# Fitting a nanobody to a ComF family protein

The nanobody in this study sits over a loop on a ComF family protein from Bacteroidota. In a short stretch, that surface offers a tryptophan ring, a glycine with accessible backbone, an arginine, a valine and an aspartate, with helices nearby.

Target sequence: MVYGSAKRYAADFLSLFYPRLCNGCKRALIQDEECLCSFCRYELPFTKIHNDRENSMSQVFWGRVDIETATALFYFQKGGKVQNLIHQFKYRGKTEIGIYLGKLLGRQLKNHPVWEPVDVIVPVPLHEKKQFKRGFNQSEVFGRGIRETFGRPMITDNLVRISRTGTQTRKARFKRWENVETVFSIKTPDTFRGKNVLLIDDVITTGSTLEACAQKLKAVKGVKVWLATIAMSV

Starting nanobody: EVQLVESGGGVVQPGGSLRLSCAASGFTSDDYSDYWYRQAAGIERELIATIMYSGKRRYVDSVKGRFTISRDNSENTMYLQMNSLRAEDTGLYYCARRELPRAGVMYWGQGTLVTVSS

Here is the predicted structure of the unmutated complex.
């Protein structure tokens, strides 16, 4: 018991020489702050659309794939704080950002009547070449944070991205047509049978990647799909 | 050639009702999602209702409870029943169809005008 207090005082002493820095503004973090200082956290452009089942992100998928609902944690603005955080996360290896953002989302979803039916978290798979270069899948890191605060297991290495070449020789002719179903596969469909799946990714733009993944999951008997991302474009 | 043709627009008093129809022809797929959009003057075209390929219906908040989308596959016609009309419902109404599995391909009608005024 006494050593718990000494451990805290030792951590405080070390922070004088090796401060934890805010990933938004580089200010030293205080004891109650994680990843971002309170000021940068206050400035984050939360959508809060998780409260509305038929929100603007969900509407992207109406008529494309039958999902239960969708949310994005933030609005994405070019040159904004969210873009900077995502850039640090994806390209500078600051995985603590991805985990922190996942914790924020998981808190929004915990004990929420719309999101409580979710059974498992499934990250959008990264292509093997990108995962090798980057050293991690950003959606999986985001999912670790969600798992911690939402309290749902995450299933990796079942929904996978595969390399396909030459499956279609005249692709340029069909401007709104894509062969997205051949890019994703499910290794063990029985794992998902009857499950309510939260499919997660970092940023939505057109929704085509999420749509393709959701279509594969929904081909499994009894699967229902919820979607979540770190950010959405406006 | 594929074609969507709207009809049933007109002038109506606030609180009134209209039923819009959209006749579809030339489509070869049995798998499609149907939509109604509206465009008020000076505003971008907005989605208001969808009947998905599964038959599931979706409505934006501004029309929920007042509008009903439906379709009759035997007549290849979709409908929008509009009740409790308000002045802000005035605009040009378009039907649209998306054939599956190509989620990016959308076909449009020409539009039918609805005016809600006293």
């Amino acid at each position: 018991m006494v050593y718990g207090s000494a451990k805290r005082y030792a951590a405080d002493f070390l922070s004088l020489f090796y401060p934890r820095l805010c990933n938004g503004c580089k200010r030293a973090l205080i004891q109650d702050e994680e990843c971002l200082c309170s000021f940068c956290r206050y400035e984050l452009p939360f959508t809060k659309i998780h409260n509305d089942r038929e929100n603007s992100m969900s509407q992207v998928f109406w008529g494309r794939v039958d999902i239960e609902t969708a949310t994005a944690l933030f609005y994405f603005q070019k040159g904004g704080k969210v873009q900077n955080l995502i850039h640090q996360f994806k390209y500078r290896g600051k995985t603590e950002i991805g985990i922190y953002l996942g914790k924020l989302l998981g808190r929004q979803l915990k004990n929420h009547p719309v999101w409580e039916p979710v059974d498992v978290i499934v990250p959008v798979p990264l292509h093997e070449k990108k995962q090798f270069k980057r050293g991690f899948n950003q959606s999986e890191v985001f999912g670790r944070g969600i798992r911690e605060t939402f309290g749902r297991p995450m299933i990796t290495d079942n929904l996978v991205r595969i390399s396909r070449t030459g499956t279609q020789t005249r692709k340029a002719r069909f401007k709104r047509w894509e062969n997205v179903e051949t890019v994703f596969s499910i290794k063990t469909p029985d794992t998902f049978r009857g499950k309510n799946v939260l499919l997660i990714d970092d940023v939505i733009t057109t929704g085509s990647t999420l749509e393709a993944c959701a279509q594969k999951l929904k081909a499994v008997k009894g699967v229902k799909v919820w979607l979540a991302t770190i950010a959405m474009s406006v | 050639e594929v074609q969507l043709v709207e009809s049933g627009g007109g002038v109506v008093q606030p609180g009134g009702s209209l039923r819009l129809s959209c006749a579809a022809s030339g489509f070869t797929s049995d798998d499609y999602s149907d939509y109604w959009y509206r465009q008020a003057a000076g505003i971008e075209r907005e989605l208001i209702a969808t009947i998905m390929y599964s038959g599931k219906r979706r409505y934006v908040d501004s029309v929920k409870g007042r509008f009903t989308i439906s379709r009759d596959n035997s007549e290849n016609t979709m409908y929008l029943q509009m009740n409790s009309l308000r002045a802000e419902d005035t605009g040009l109404y378009y039907c649209a169809r998306r054939e599956l599995p190509r989620a990016g391909v959308m076909y449009w009608g020409q539009g039918t005008l609805v005016t809600v005024s006293s």

Numbering runs sequentially along each chain, not by an antibody scheme. All structures and binding changes here are computational predictions, not experimental observations.

At the start, binder Ser33 and Tyr35, in the first binding loop (CDR1), hydrogen-bond to the backbones of target Gly63 and Trp62, respectively. Binder Lys56 forms a salt bridge with target Asp66, and binder Lys64 forms one with target Glu54. Each variant makes substitutions in the working design, the best nanobody so far.

## 1. R98N, P101H and A103G

This variant has far lower predicted affinity than the starting design. In CDR3, Arg98 originally rests against target Arg64, Pro101 grazes target Glu181, and Ala103 grazes target Arg64 and Glu211. The variant has no reliable binding pose, and no single substitution can be blamed.

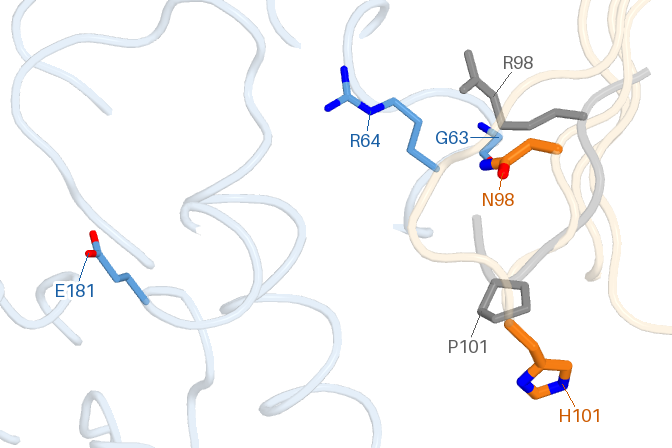
R98N and P101H near target Gly63, Arg64 and Glu181, with old side chains in gray, new ones in orange and target residues in blue. These views use one predicted model apiece and draw its polar contacts as dashes; the discussion ignores those that don't recur across predictions.

## 2. S33H, R58I and R98H

With these substitutions, predicted affinity drops sharply. They replace the serine bonded to target Gly63 and the arginines lying against target Trp62 and Arg64. Histidine may be too bulky for the serine's place, but the model cannot position this variant well enough to tell.

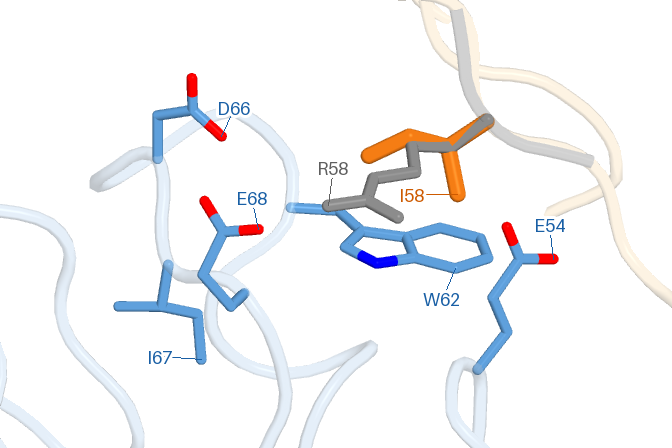
R58I overlaid on the working design's pose, near target Glu54, Trp62 and Asp66.

## 3. R58K and M106L

Modelled binding of this variant is stronger than that of the working design. In CDR2, Lys58 keeps the arginine's contact with target Trp62 and adds a salt bridge to target Glu54. Binder position 106 makes no consistent contact before or after, so the new charge pair is a plausible explanation, though it is not tested alone. Both substitutions carry forward.

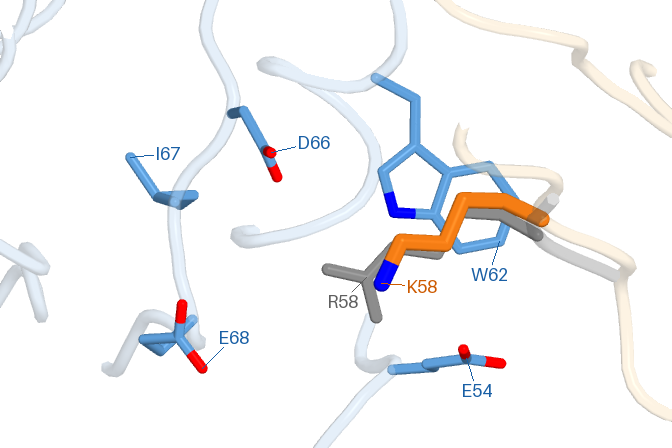
R58K beside target Glu54, Trp62 and Asp66.

## 4. T50R, Y59D and R98F

For this trio, predicted binding is much lower. In the working design, Thr50 sits against target Trp62, Tyr59 skims target Glu54 and Trp62, and Arg98 meets target Arg64. A long arginine could crowd the tryptophan, and an aspartate could repel the glutamate, but there is no dependable pose to check either idea.

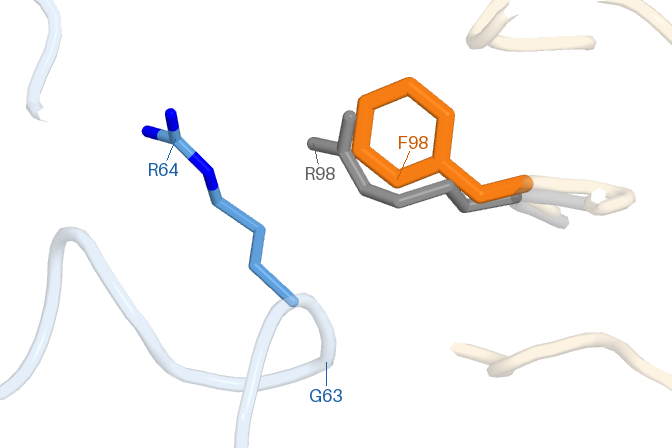
R98F overlaid on the working design's pose, near target Gly63 and Arg64.

## 5. T50Q

T50Q is predicted to be strongly affinity-reducing. The compact threonine against target Trp62 becomes a longer, more polar glutamine, and the model no longer settles on a pose. Since one substitution does this, the position probably has little room for a longer side chain.

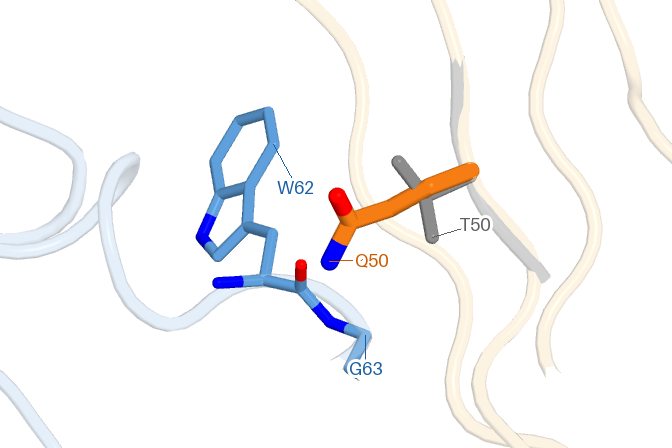
T50Q overlaid on the working design's pose, near target Trp62 and Gly63.

## 6. Y59L

Versus the working design, Y59L is expected to bind about equally well. Tyrosine and leucine both only brush target Glu54 and Trp62, suggesting that the ring and hydroxyl add little here. The working design keeps Tyr59.

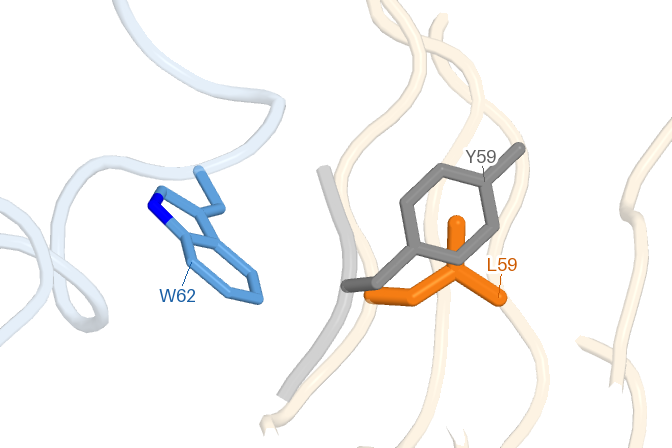
Y59L beside target Trp62.

## 7. Y53F and P101S

This variant has lower computed affinity than the working design. Binder Tyr53 leans on target Val65 and hydrogen-bonds to the backbone of target Asp66, whereas phenylalanine, lacking the hydroxyl, only grazes target Gly63 and Arg64. Binder Lys56 also loses its packing against Asp66. These uncompensated losses may explain the decline, although P101S could alter CDR3's shape despite having no lasting contact before or after.

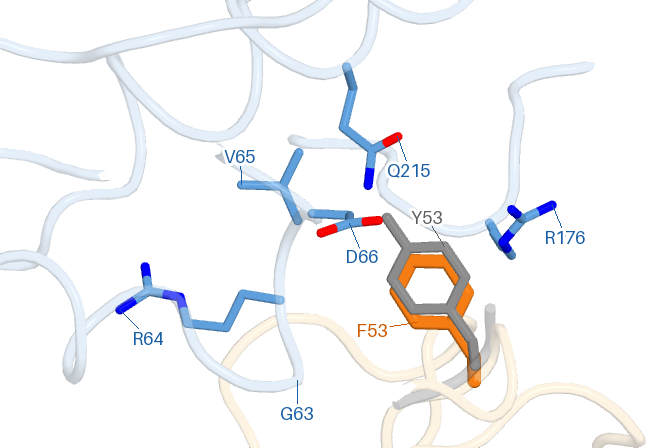
Y53F beside the target loop from Gly63 to Asp66.

## 8. L100Y and R102E

As a result of L100Y and R102E, predicted affinity decreases. Binder position 100 trades a faint contact with target Gly63 for one with target Gln215. Binder Glu102 just reaches target Trp177, where the arginine has no stable contact. Such marginal contacts do not explain the result.

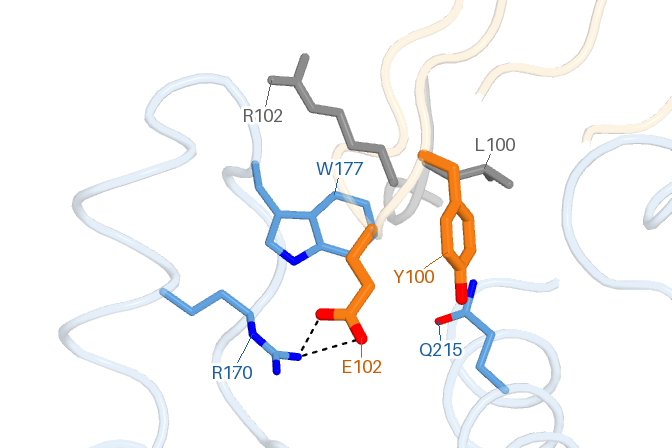
R102E and L100Y near target Arg170, Trp177 and Gln215, with the working design overlaid on the variant's pose.

## 9. K56F and K58A

This variant's modelled binding is far weaker than the working design's. The two lysines form salt bridges with target Asp66 and Glu54, respectively, and Lys58 also lies against target Trp62. No convincing pose emerges. Neither replacement can pair with an acid, so removing both charges at once is a likely cost.

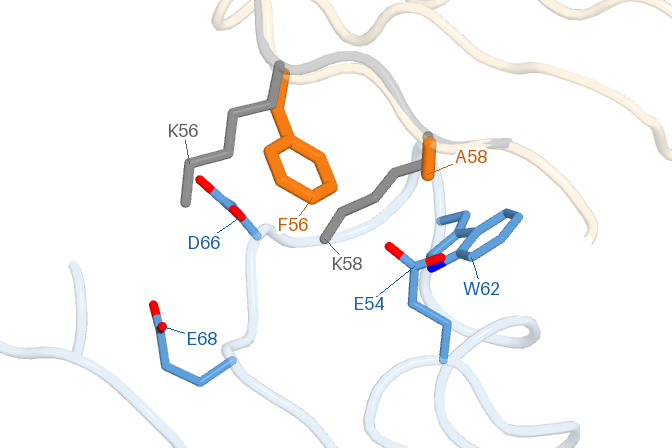
K56F and K58A overlaid on the working design's pose, near target Glu54, Trp62 and Asp66.

## 10. Y53G, S54N and L100G

For this combination, predicted binding is lower. Binder Asn54 turns a slight contact with target Asp66 into a hydrogen bond, but Gly53 gives up the tyrosine's contacts and Gly100 no longer brushes target Gly63. The pose shifts: binder Met52 loses target Gly63 and gains target Trp62, which binder Leu47 leaves. Two new glycines may loosen the loops more than one bond can offset.

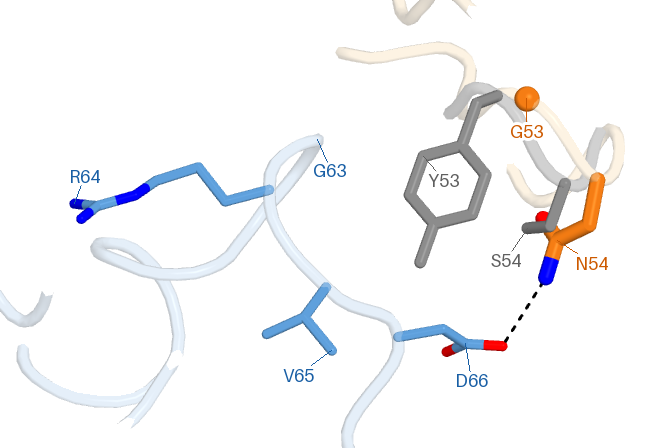
Y53G and S54N beside target Gly63, Arg64, Val65 and Asp66.

## 11. Y53P, K58N and A103P

This set is predicted to be affinity-enhancing. Binder Pro53 loses the tyrosine's contacts, and Asn58 stays against target Trp62 but gives up the salt bridge to target Glu54. In exchange, binder Met52 gains packing against target Val65, and binder Lys56 gains a hydrogen bond to the backbone of target Ile67. Binder Pro103 lightly touches target Ser208 and Glu211, where alanine has no regular contact.

Prolines restrict the backbone and may hold neighboring residues in useful positions, though the three effects cannot be separated. All three substitutions join the working design.

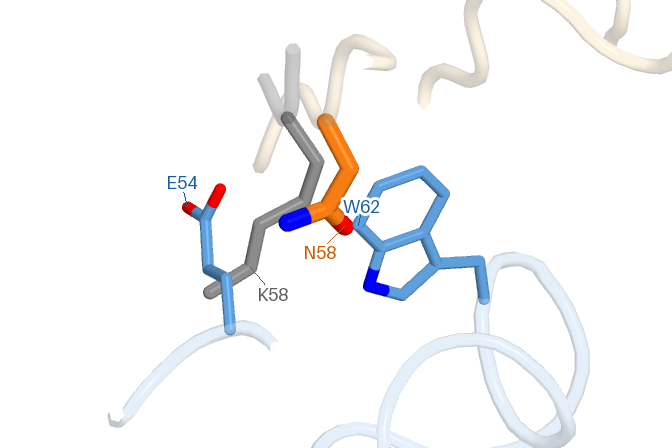
K58N beside target Glu54 and Trp62.

## 12. R98L

Versus the working design, R98L is expected to bind worse. Leucine preserves packing against target Arg64 and removes a close approach of two positive charges, but binder Tyr35 loses a hydrogen bond to the backbone of target Gly63. Arginine's reach and polar tip apparently support the interface enough to outweigh any repulsion.

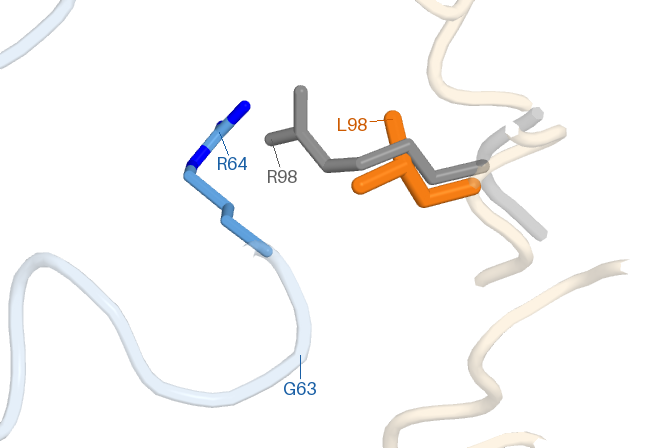
R98L beside target Gly63 and Arg64.

## 13. L100D and P103Y

This variant has far lower predicted affinity than the working design. Binder Leu100 by now rests on target Arg64, and Pro103 skims target Ser208 and Glu211. Neither replacement holds a contact, even though aspartate could in principle pair with arginine. The pose moves, bringing binder Val60 against target Trp62 and breaking the bond from binder Lys56 to target Ile67. A reshaped CDR3 may be disturbing the wider interface.

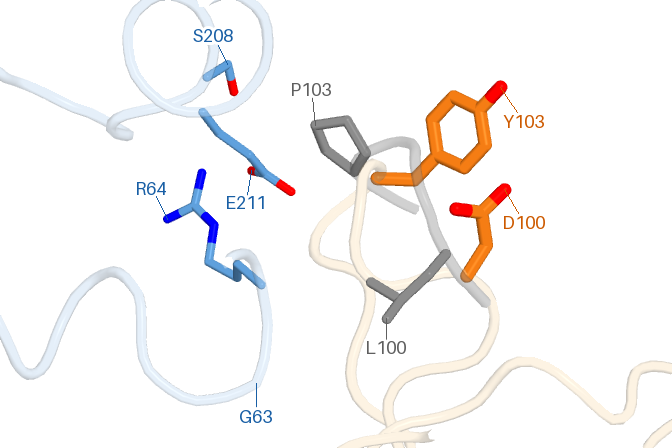
P103Y and L100D near target Gly63, Arg64, Ser208 and Glu211.

## 14. N58S, R98G and P103G

With these substitutions, computed affinity falls steeply. They shrink the side chain against target Trp62 and remove those meeting target Arg64, Ser208 and Glu211. Lost packing and a floppier CDR3 are both plausible causes, but the variant cannot be placed reliably.

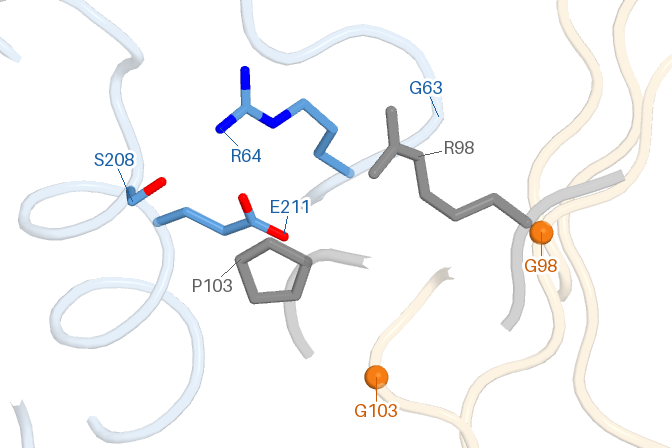
P103G and R98G overlaid on the working design's pose, near target Arg64, Ser208 and Glu211.

## 15. L100Y

Modelled binding of L100Y is stronger than that of the working design. Leucine's packing against target Arg64 gives way to light contacts with target Gly63, Arg64, Val65, Asp66 and Gln215. The larger ring may fit this surface more broadly, though such faint contacts explain little, and the substitution is kept. Its different fate in variant 8 could reflect either the accompanying R102E or the substitutions adopted since.

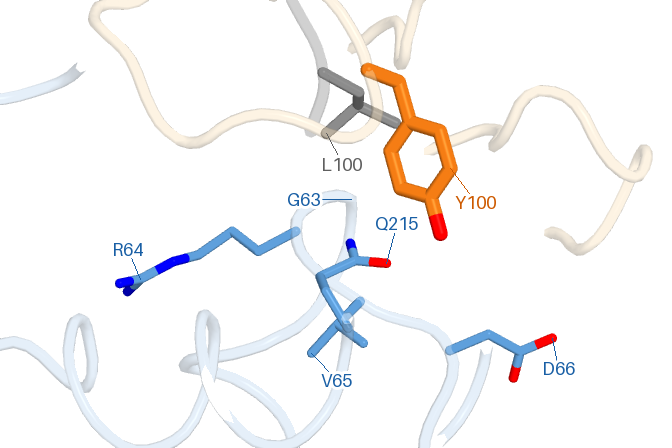
L100Y beside target Gly63 through Asp66 and Gln215.

## The resulting design

Variant 15 is the best overall, with far stronger predicted binding than the start. It carries Y53P, R58N, L100Y, A103P and M106L.

Final nanobody: EVQLVESGGGVVQPGGSLRLSCAASGFTSDDYSDYWYRQAAGIERELIATIMPSGKRNYVDSVKGRFTISRDNSENTMYLQMNSLRAEDTGLYYCARREYPRPGVLYWGQGTLVTVSS

Its interface is modelled with confidence. Binder Arg98 now hydrogen-bonds to the backbone of target Gly63 and forms a salt bridge with target Glu211. Binder Pro103 rests against target Trp177 and hydrogen-bonds to it through its own backbone.

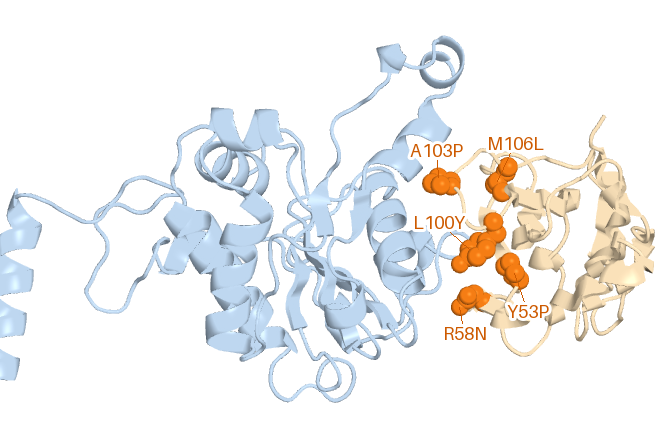
The final complex, with the target in pale blue, the binder in pale orange and side chains that differ from the start as orange spheres.

## What this target wants from a binder

The predictions favor a close fit around the target loop from Trp62 to Ile67. Binder Leu47, Thr50, Asn58 and Val60 surround the tryptophan, with compact threonine preferred over glutamine at position 50. Binder Ser33 and Tyr35 supply hydrogen bonds to the loop's backbone, while Met52 lays a flexible, nonpolar side chain across it.

The favored design also meets target Asp66, Glu54 and Glu211 with positive charges at binder Lys56, Lys64 and Arg98, respectively. Arg98 has the best support, since every variant replacing it loses predicted affinity. The predictions further favor tyrosine at binder position 100 alongside prolines at 53 and 103, while position 59 accepts tyrosine or leucine.

They disfavor lengthening binder residue 50, removing the positive charges at 56 and 58 together, and the combinations that put glycines or acidic residues into CDR3.